# Fitting a nanobody to SpoVG, side chain by side chain

The target is the putative septation protein SpoVG from Acidobacteriota, and the binder is a 112-residue nanobody.

Target sequence: MEITQVKVFPVEEERLKAYVSIVLDDCFLVSDLKVIQGPNGVFVSMPSKRKKNGEFKDIAHPLNRETHERMERRILSEYERLRAEVPARAESEAEEVAGVAEEVPAAHEVAH

Starting nanobody: EVQLVESGGGLVQAGGSLRLSCVASGIDIGITSMAWYRQPPGNERDWVATIRYDETYYADSVKGRFTVSRDNAKNTLYLQMNSLEPEDTATYYCWDASRKIWGQGTLVTVSS

Predicted complex (target, then binder):
């Protein structure tokens, strides 16, 4: 599995730094990845849905650490490149999506 | 095979502290969303806390008292519970939202 395209759309917020889309093997698109400023540095957040109760459900994610690190390295390299070139353009595109979750009663999850 | 095994529950007086552990096998907890739930006697399971990458989220009822964390080298999820109250009495479960897998649970009883 190879990342054949990375698109990064920077924003200038305290925690959310960019939206990301990737193409795998020239044939599969994954959208709504994010670059997030965490306590230990920036990282890549996989597409997810936040439930009303505050729980996250990841829609797509790597199954092993090696794949995760490879994806993260490729995406963060592109983010850093764009940040160094045109940092001011991203700040007007801020979107607060993940900070306010949908709440879902826990009893209705397909956990069983 | 994926397994989640909780431990660290017990009887504690109000105001006391406990640390719960959840040892995972067959998954890498550092690259997915992990959560703690609790089921009070006679009630439904309630969301307690989520850890996702370097970010943590808490139910209002435990915010400031409970801390979720993980040790990626040991593939272990933790819940530090401080200032325990009788209302915190429940069976605590760790939860893998991606695979919809629960641990067996560990009982916490807080006496007044």

The site on SpoVG includes strands carrying Phe43, Ser45, Ser48, Arg50, Phe56 and Asp58, a loop from His61 to Asn64, and a helical stretch with Arg65 and His68. Residues are numbered sequentially along each chain, without an antibody scheme.

All structures and outcomes here are computer predictions, and none has been measured. Each variant is made from, and compared with, the best design so far, called the working design.

## 1. R52K and Y57W

Applied to the starting nanobody, R52K with Y57W is predicted to be detrimental to binding. Both positions lie in CDR2. Arg52 hydrogen bonds to the target's Ser45, Ser48 and Met46 backbone, rests on Phe56 and forms a salt bridge with Asp58, while Tyr57 lies against target Arg50 and Phe56.

Lysine keeps the charge but lacks arginine's spread of hydrogen bond donors, and tryptophan adds bulk. Either could be responsible, and the variant has no reliable pose to inspect.

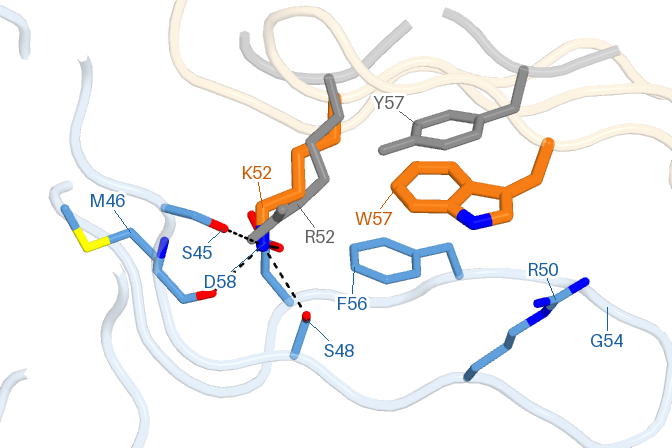
R52K and Y57W near target Ser45, Arg50, Phe56 and Asp58, with old side chains gray, new ones orange and target residues blue. Only one of the repeated predictions is pictured each time, with dashes for its possible hydrogen bonds; only those that persist from model to model count as bonds in the text.

## 2. G30D and T32Y

The CDR1 pair G30D and T32Y seems to help predicted binding. Gly30 only grazes target Arg65, whereas Asp30 forms a salt bridge with it. Tyr32 settles against target His61, which threonine hardly reaches.

Elsewhere, binder Asp28 gains a hydrogen bond to the Arg65 backbone, and binder Trp95 loses one to target Glu55. Both the charge pairing and the added packing may contribute. This becomes the working design.

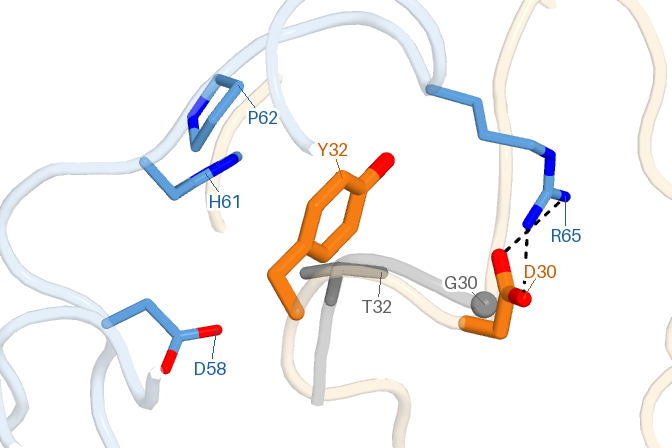
G30D and T32Y beside target Asp58, His61 and Arg65.

## 3. Y57L

With Y57L, predicted affinity decreases relative to the working design. Leucine removes the CDR2 ring that lies against target Arg50 and Phe56, and the resulting pose is uncertain. A purely aliphatic side chain may be a poor neighbor for the charged arginine.

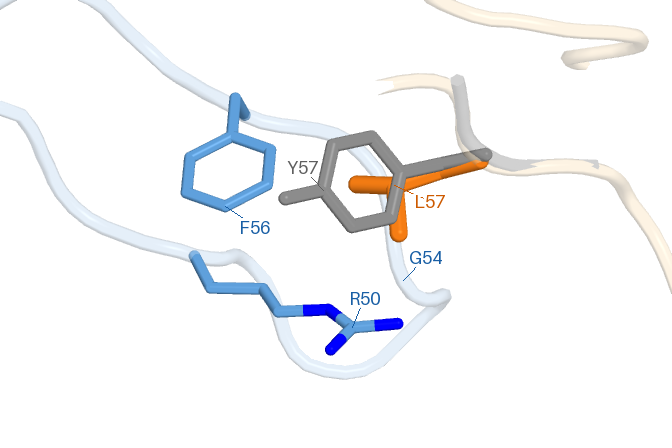
Y57L laid onto the earlier design's pose, near target Arg50, Gly54 and Phe56.

## 4. Y57N and A97G

Modelled binding after Y57N and A97G is stronger. Asn57 trades the tyrosine's packing for hydrogen bonds to target Arg50 and the backbone of Gly54, against which it also sits. A compact polar group plausibly suits this spot.

Binder Arg52 adds packing against target Ser48, while binder Glu55 loses its salt bridge to target Arg15. Position 97 in CDR3 has no steady target contact either way, though it could act indirectly. Both replacements carry forward.

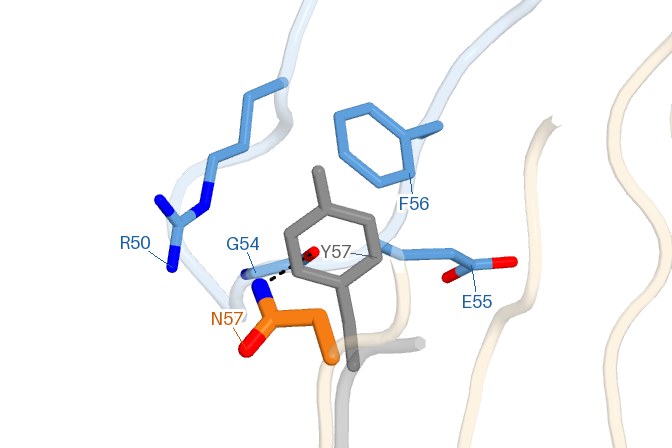
Y57N among target Arg50, Gly54, Glu55 and Phe56.

## 5. I31N and E55M

I31N with E55M appears highly detrimental to predicted binding. Ile31 in CDR1 nestles against target Asn64 and His68, and the binder's Glu55 in CDR2 leans on target Phe56. Asparagine may be too polar to stand in for isoleucine, but without a trustworthy pose or separate tests, methionine is also a suspect.

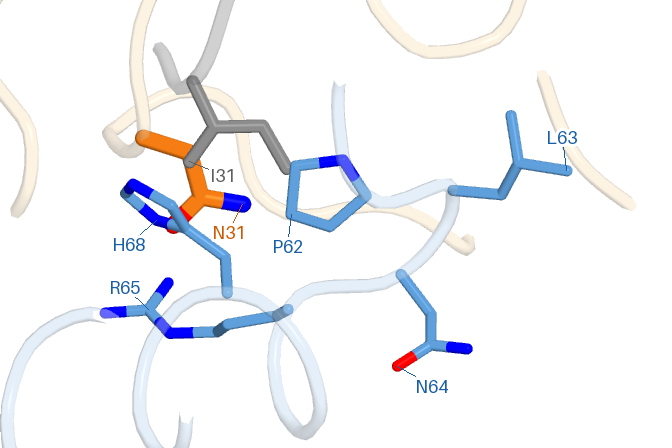
I31N near target Pro62, Asn64 and His68.

## 6. T50K and N57L

Together, T50K and N57L are predicted to be very harmful to binding. In CDR2, Thr50 touches target Phe56, and Asn57 bonds to target Arg50 and Gly54. Leucine's side chain cannot hydrogen bond, and lysine brings length and positive charge toward a surface that already has basic residues. These are inferences, since the variant cannot be placed with confidence.

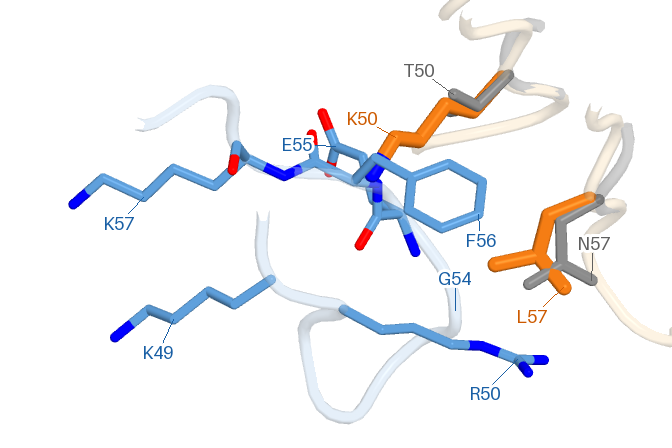
T50K and N57L laid onto the earlier design's pose, near target Lys49, Arg50, Gly54, Phe56 and Lys57.

## 7. D30G and R52N

D30G with R52N seems to hurt computed binding badly. The pair removes two salt bridges, from Asp30 to target Arg65 and from Arg52 to target Asp58. Asparagine is probably also too short to reach the arginine's other target partners, Ser45, Met46 and Ser48. No dependable pose emerges.

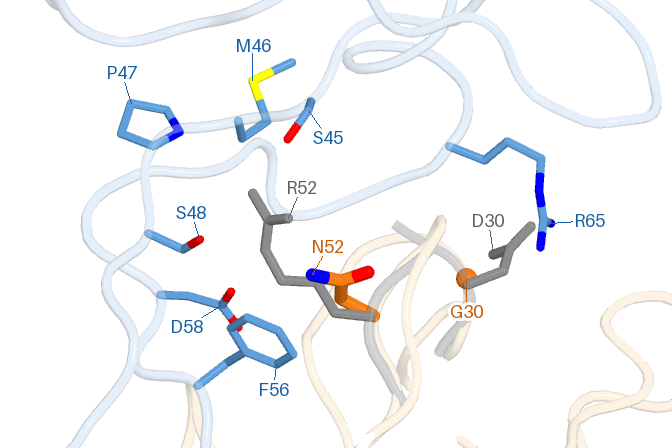
D30G and R52N laid onto the earlier design's pose, with target Ser45, Ser48, Asp58 and Arg65.

## 8. S33V and E55R

With S33V and E55R, expected affinity falls far below that of the working design. Ser33 in CDR1 hydrogen bonds to target Asp58 through both backbone and side chain, and valine has no hydroxyl to offer. E55R reverses the charge of a binder residue resting on target Phe56. The new contacts are uncertain, and either change could matter.

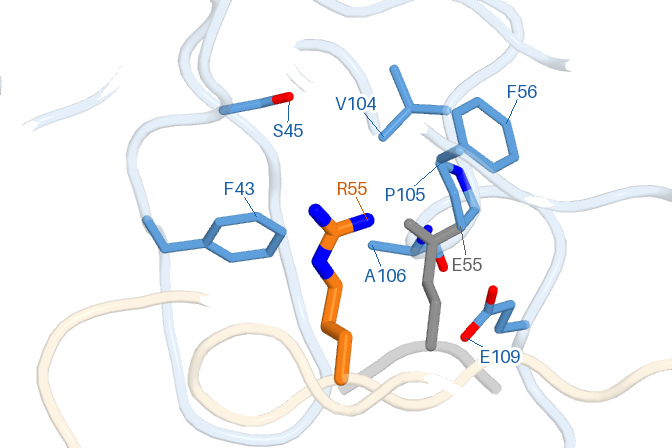
E55R with target Phe43, Ser45 and Phe56.

## 9. D28Y and S33R

Predicted binding after D28Y and S33R is much weaker. Asp28 in CDR1 holds target Arg65 through a salt bridge and a hydrogen bond to its backbone, and tyrosine gives up the charge. Arginine at 33 might look like a partner for target Asp58, but may be too long for the space serine occupies. There is no reliable pose to confirm this.

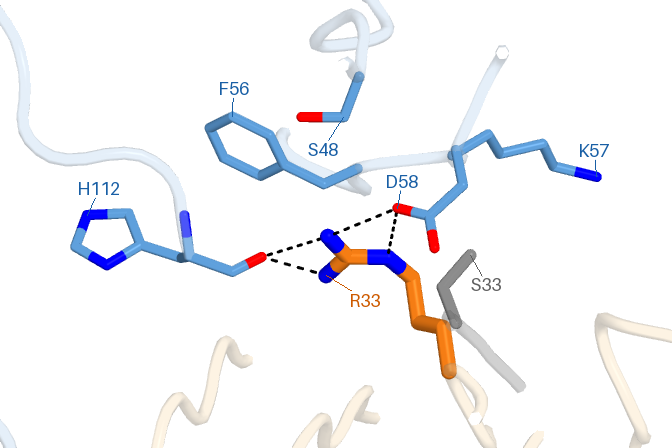
S33R near target Phe56, Lys57 and Asp58.

## 10. I31L and S33D

I31L with S33D appears strongly detrimental to modelled binding, leaving the pose unresolved. Leucine reshapes the side chain facing target Asn64 and His68. Aspartate is chemically the harsher change, putting a negative charge where Ser33 bonds to the target's negative Asp58.

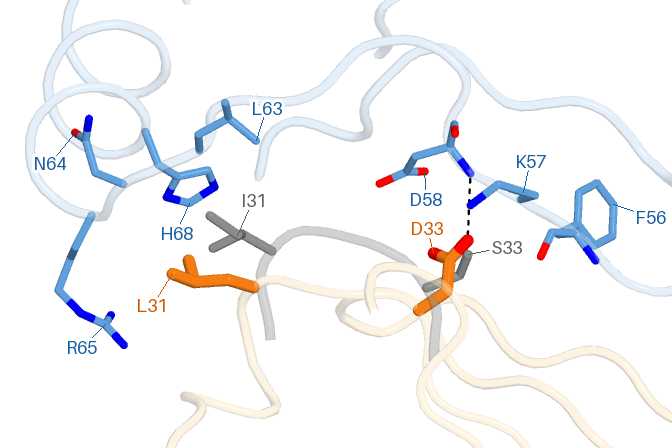
I31L and S33D with target Asp58, Asn64 and His68.

## 11. S33P and T56I

S33P combined with T56I is predicted to be severely detrimental to binding. Proline has neither a hydroxyl nor a backbone NH, so it cannot donate Ser33's hydrogen bonds to target Asp58. Thr56 in CDR2 makes no lasting target contact, which leaves proline the likelier cause, although no convincing pose is found.

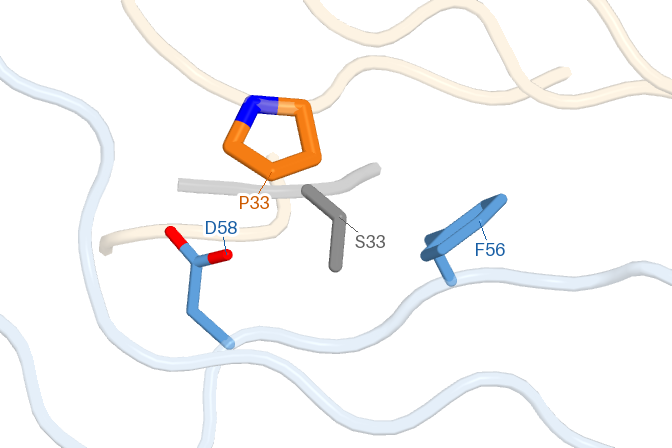
S33P beside target Phe56 and Asp58.

## 12. S33G

S33G alone seems to hurt predicted binding greatly, and the pose is again doubtful. Glycine adds no bulk or charge, so the loss points to something serine provides. That is probably the hydroxyl's bond to target Asp58, perhaps along with a less flexible loop. Every earlier replacement of Ser33 also removes that hydroxyl.

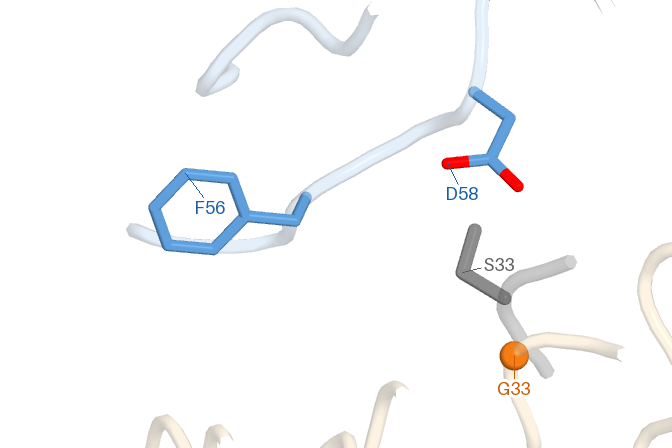
S33G beside target Phe56 and Asp58.

## 13. I31L

With I31L alone, predicted affinity roughly matches the working design. Leucine keeps the packing against target Asn64 and His68 and also reaches Arg65. Binder Glu55 gains a salt bridge to target Arg50, while framework Tyr37 loses its packing against the target's Glu55.

A similar hydrophobic side chain seems acceptable here, which implicates S33D in variant 10. The working design keeps Ile31.

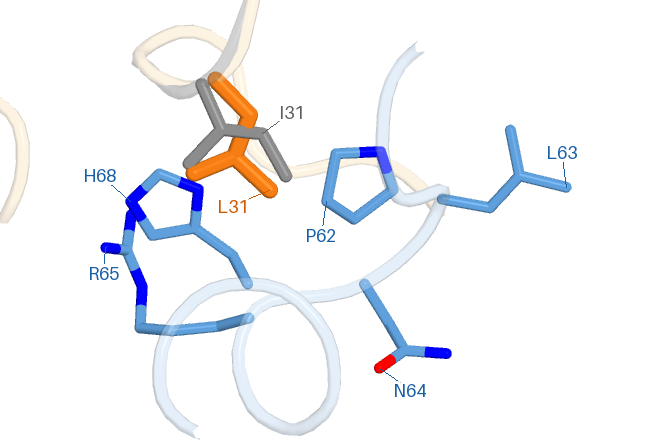
I31L near target Asn64, Arg65 and His68.

## 14. Y32Q

Computed binding after Y32Q is stronger. Glutamine lies against target His61 just as tyrosine does, so the contacts do not explain the gain. The position evidently needs no aromatic ring, and a slimmer, flexible polar side chain may fit more easily. Gln32 joins the working design.

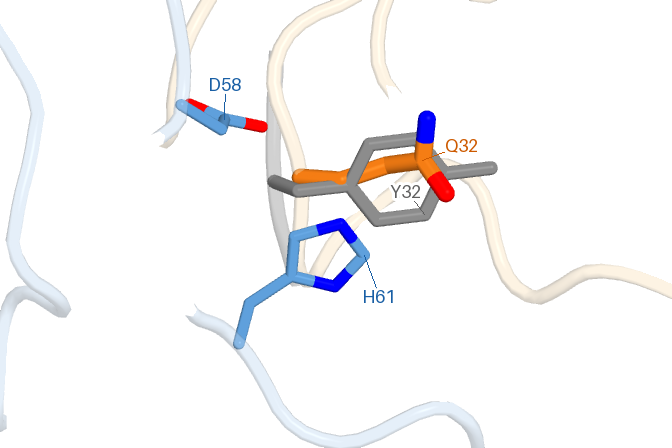
Y32Q beside target Asp58 and His61.

## 15. R52W

R52W appears detrimental to predicted binding. Tryptophan covers target Ser45, Ser48 and Phe56 and hydrogen bonds to Asp58, but gives up arginine's bonds to both serines and the Met46 backbone.

New hydrogen bonds from binder Tyr53 to target His68 and from binder Asn57 to target Arg50 do not make up the difference. This polar patch seems to prefer arginine's several donors to a large ring.

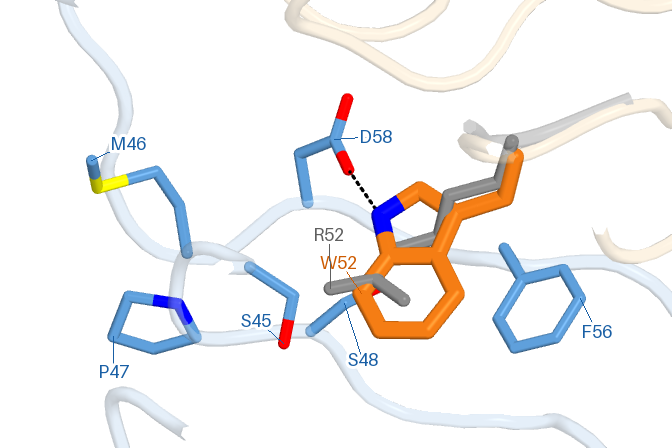
R52W among target Ser45, Met46, Ser48, Phe56 and Asp58.

## 16. I31W and A35S

Applied to the working design, I31W with A35S is predicted to weaken binding. Trp31 keeps isoleucine's contacts, extends to target Pro62 and Arg65, and bonds to the Pro62 backbone. Ser35 in CDR1 hydrogen bonds to target Glu55, which alanine only brushes.

However, binder Asp28 loses its packing against target Arg65 and its bond to that residue's backbone. The bulky ring may be gaining contacts at a neighbor's expense, though Ser35 could share the blame.

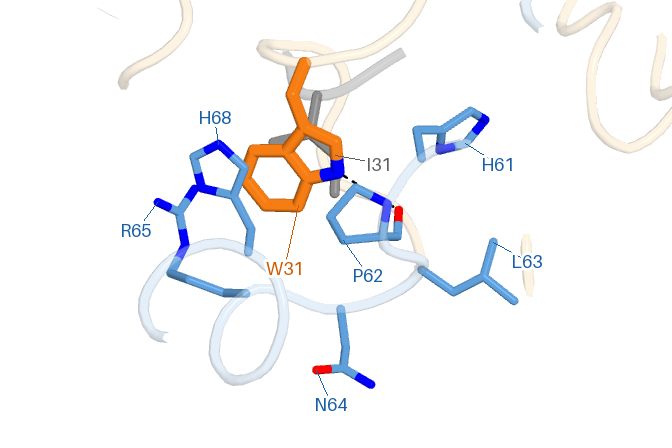
I31W near target Pro62, Asn64, Arg65 and His68.

## 17. Q32M and Y53F

Q32M with Y53F seems to hurt modelled binding severely. Tyr53 in CDR2 lies against target Phe43 and Ser45 and hydrogen bonds to the Met46 backbone. Phenylalanine keeps the ring but drops the hydroxyl, while methionine removes the amide next to target His61. Either loss of polarity could matter, and the pose is too uncertain to say more.

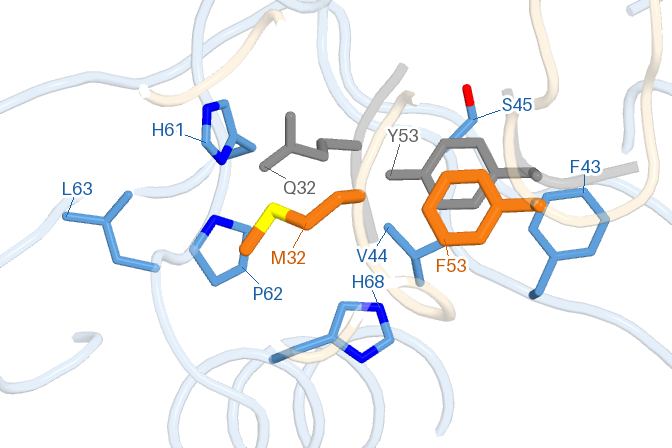
Q32M and Y53F with target Phe43, Ser45, His61 and His68.

## 18. I31S

With I31S, predicted affinity drops far below that of the working design, and no credible pose remains. Small, polar serine probably cannot supply isoleucine's packing against target Asn64 and His68. That reading fits the tolerance for leucine and the poor showing of the variant containing Asn31.

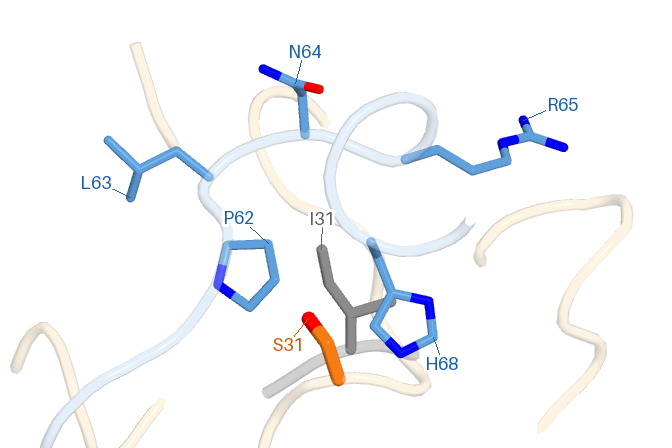
I31S near target Asn64, Arg65 and His68.

## What SpoVG wants from a binder

The best design overall is variant 14, which carries G30D, T32Q, Y57N and A97G relative to the start. It is predicted to bind far better than the starting nanobody, with a confidently modelled interface.

Final nanobody: EVQLVESGGGLVQAGGSLRLSCVASGIDIDIQSMAWYRQPPGNERDWVATIRYDETNYADSVKGRFTVSRDNAKNTLYLQMNSLEPEDTATYYCWDGSRKIWGQGTLVTVSS

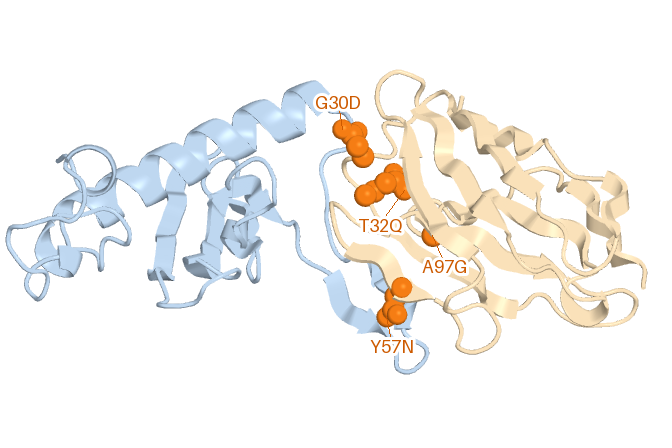
The final complex, with the target pale blue, the binder pale orange and side chains that differ from the start as orange spheres.

In CDR1, the predictions favor acidic side chains at 28 and 30 facing target Arg65, and a medium-sized hydrophobic one, isoleucine or leucine, at 31 against target Asn64 and His68. They prefer glutamine to tyrosine at 32, beside target His61, and favor serine at 33 for its bonds to target Asp58.

In CDR2, they favor arginine at 52, bonding to target Ser45, Ser48 and the Met46 backbone, although its salt bridge to Asp58 is absent from the final model. Tyr53 offers both a ring and a hydrogen bond, and Asn57 bonds to the backbone of target Gly54, though the evidence for both comes from paired replacements. Binder Thr50 and Glu55 rest on target Phe56. The binder's Tyr37, Trp47, Asp54 and Ser98 complete the interface but are untested.

The clearest things to avoid are removing Ser33, putting a small polar residue at 31, trading Arg52 for a ring and placing leucine at 57. Extra bulk and extra contacts do not reliably raise predicted affinity. The predictions favor well-placed polar partners, supported by snug hydrophobic packing.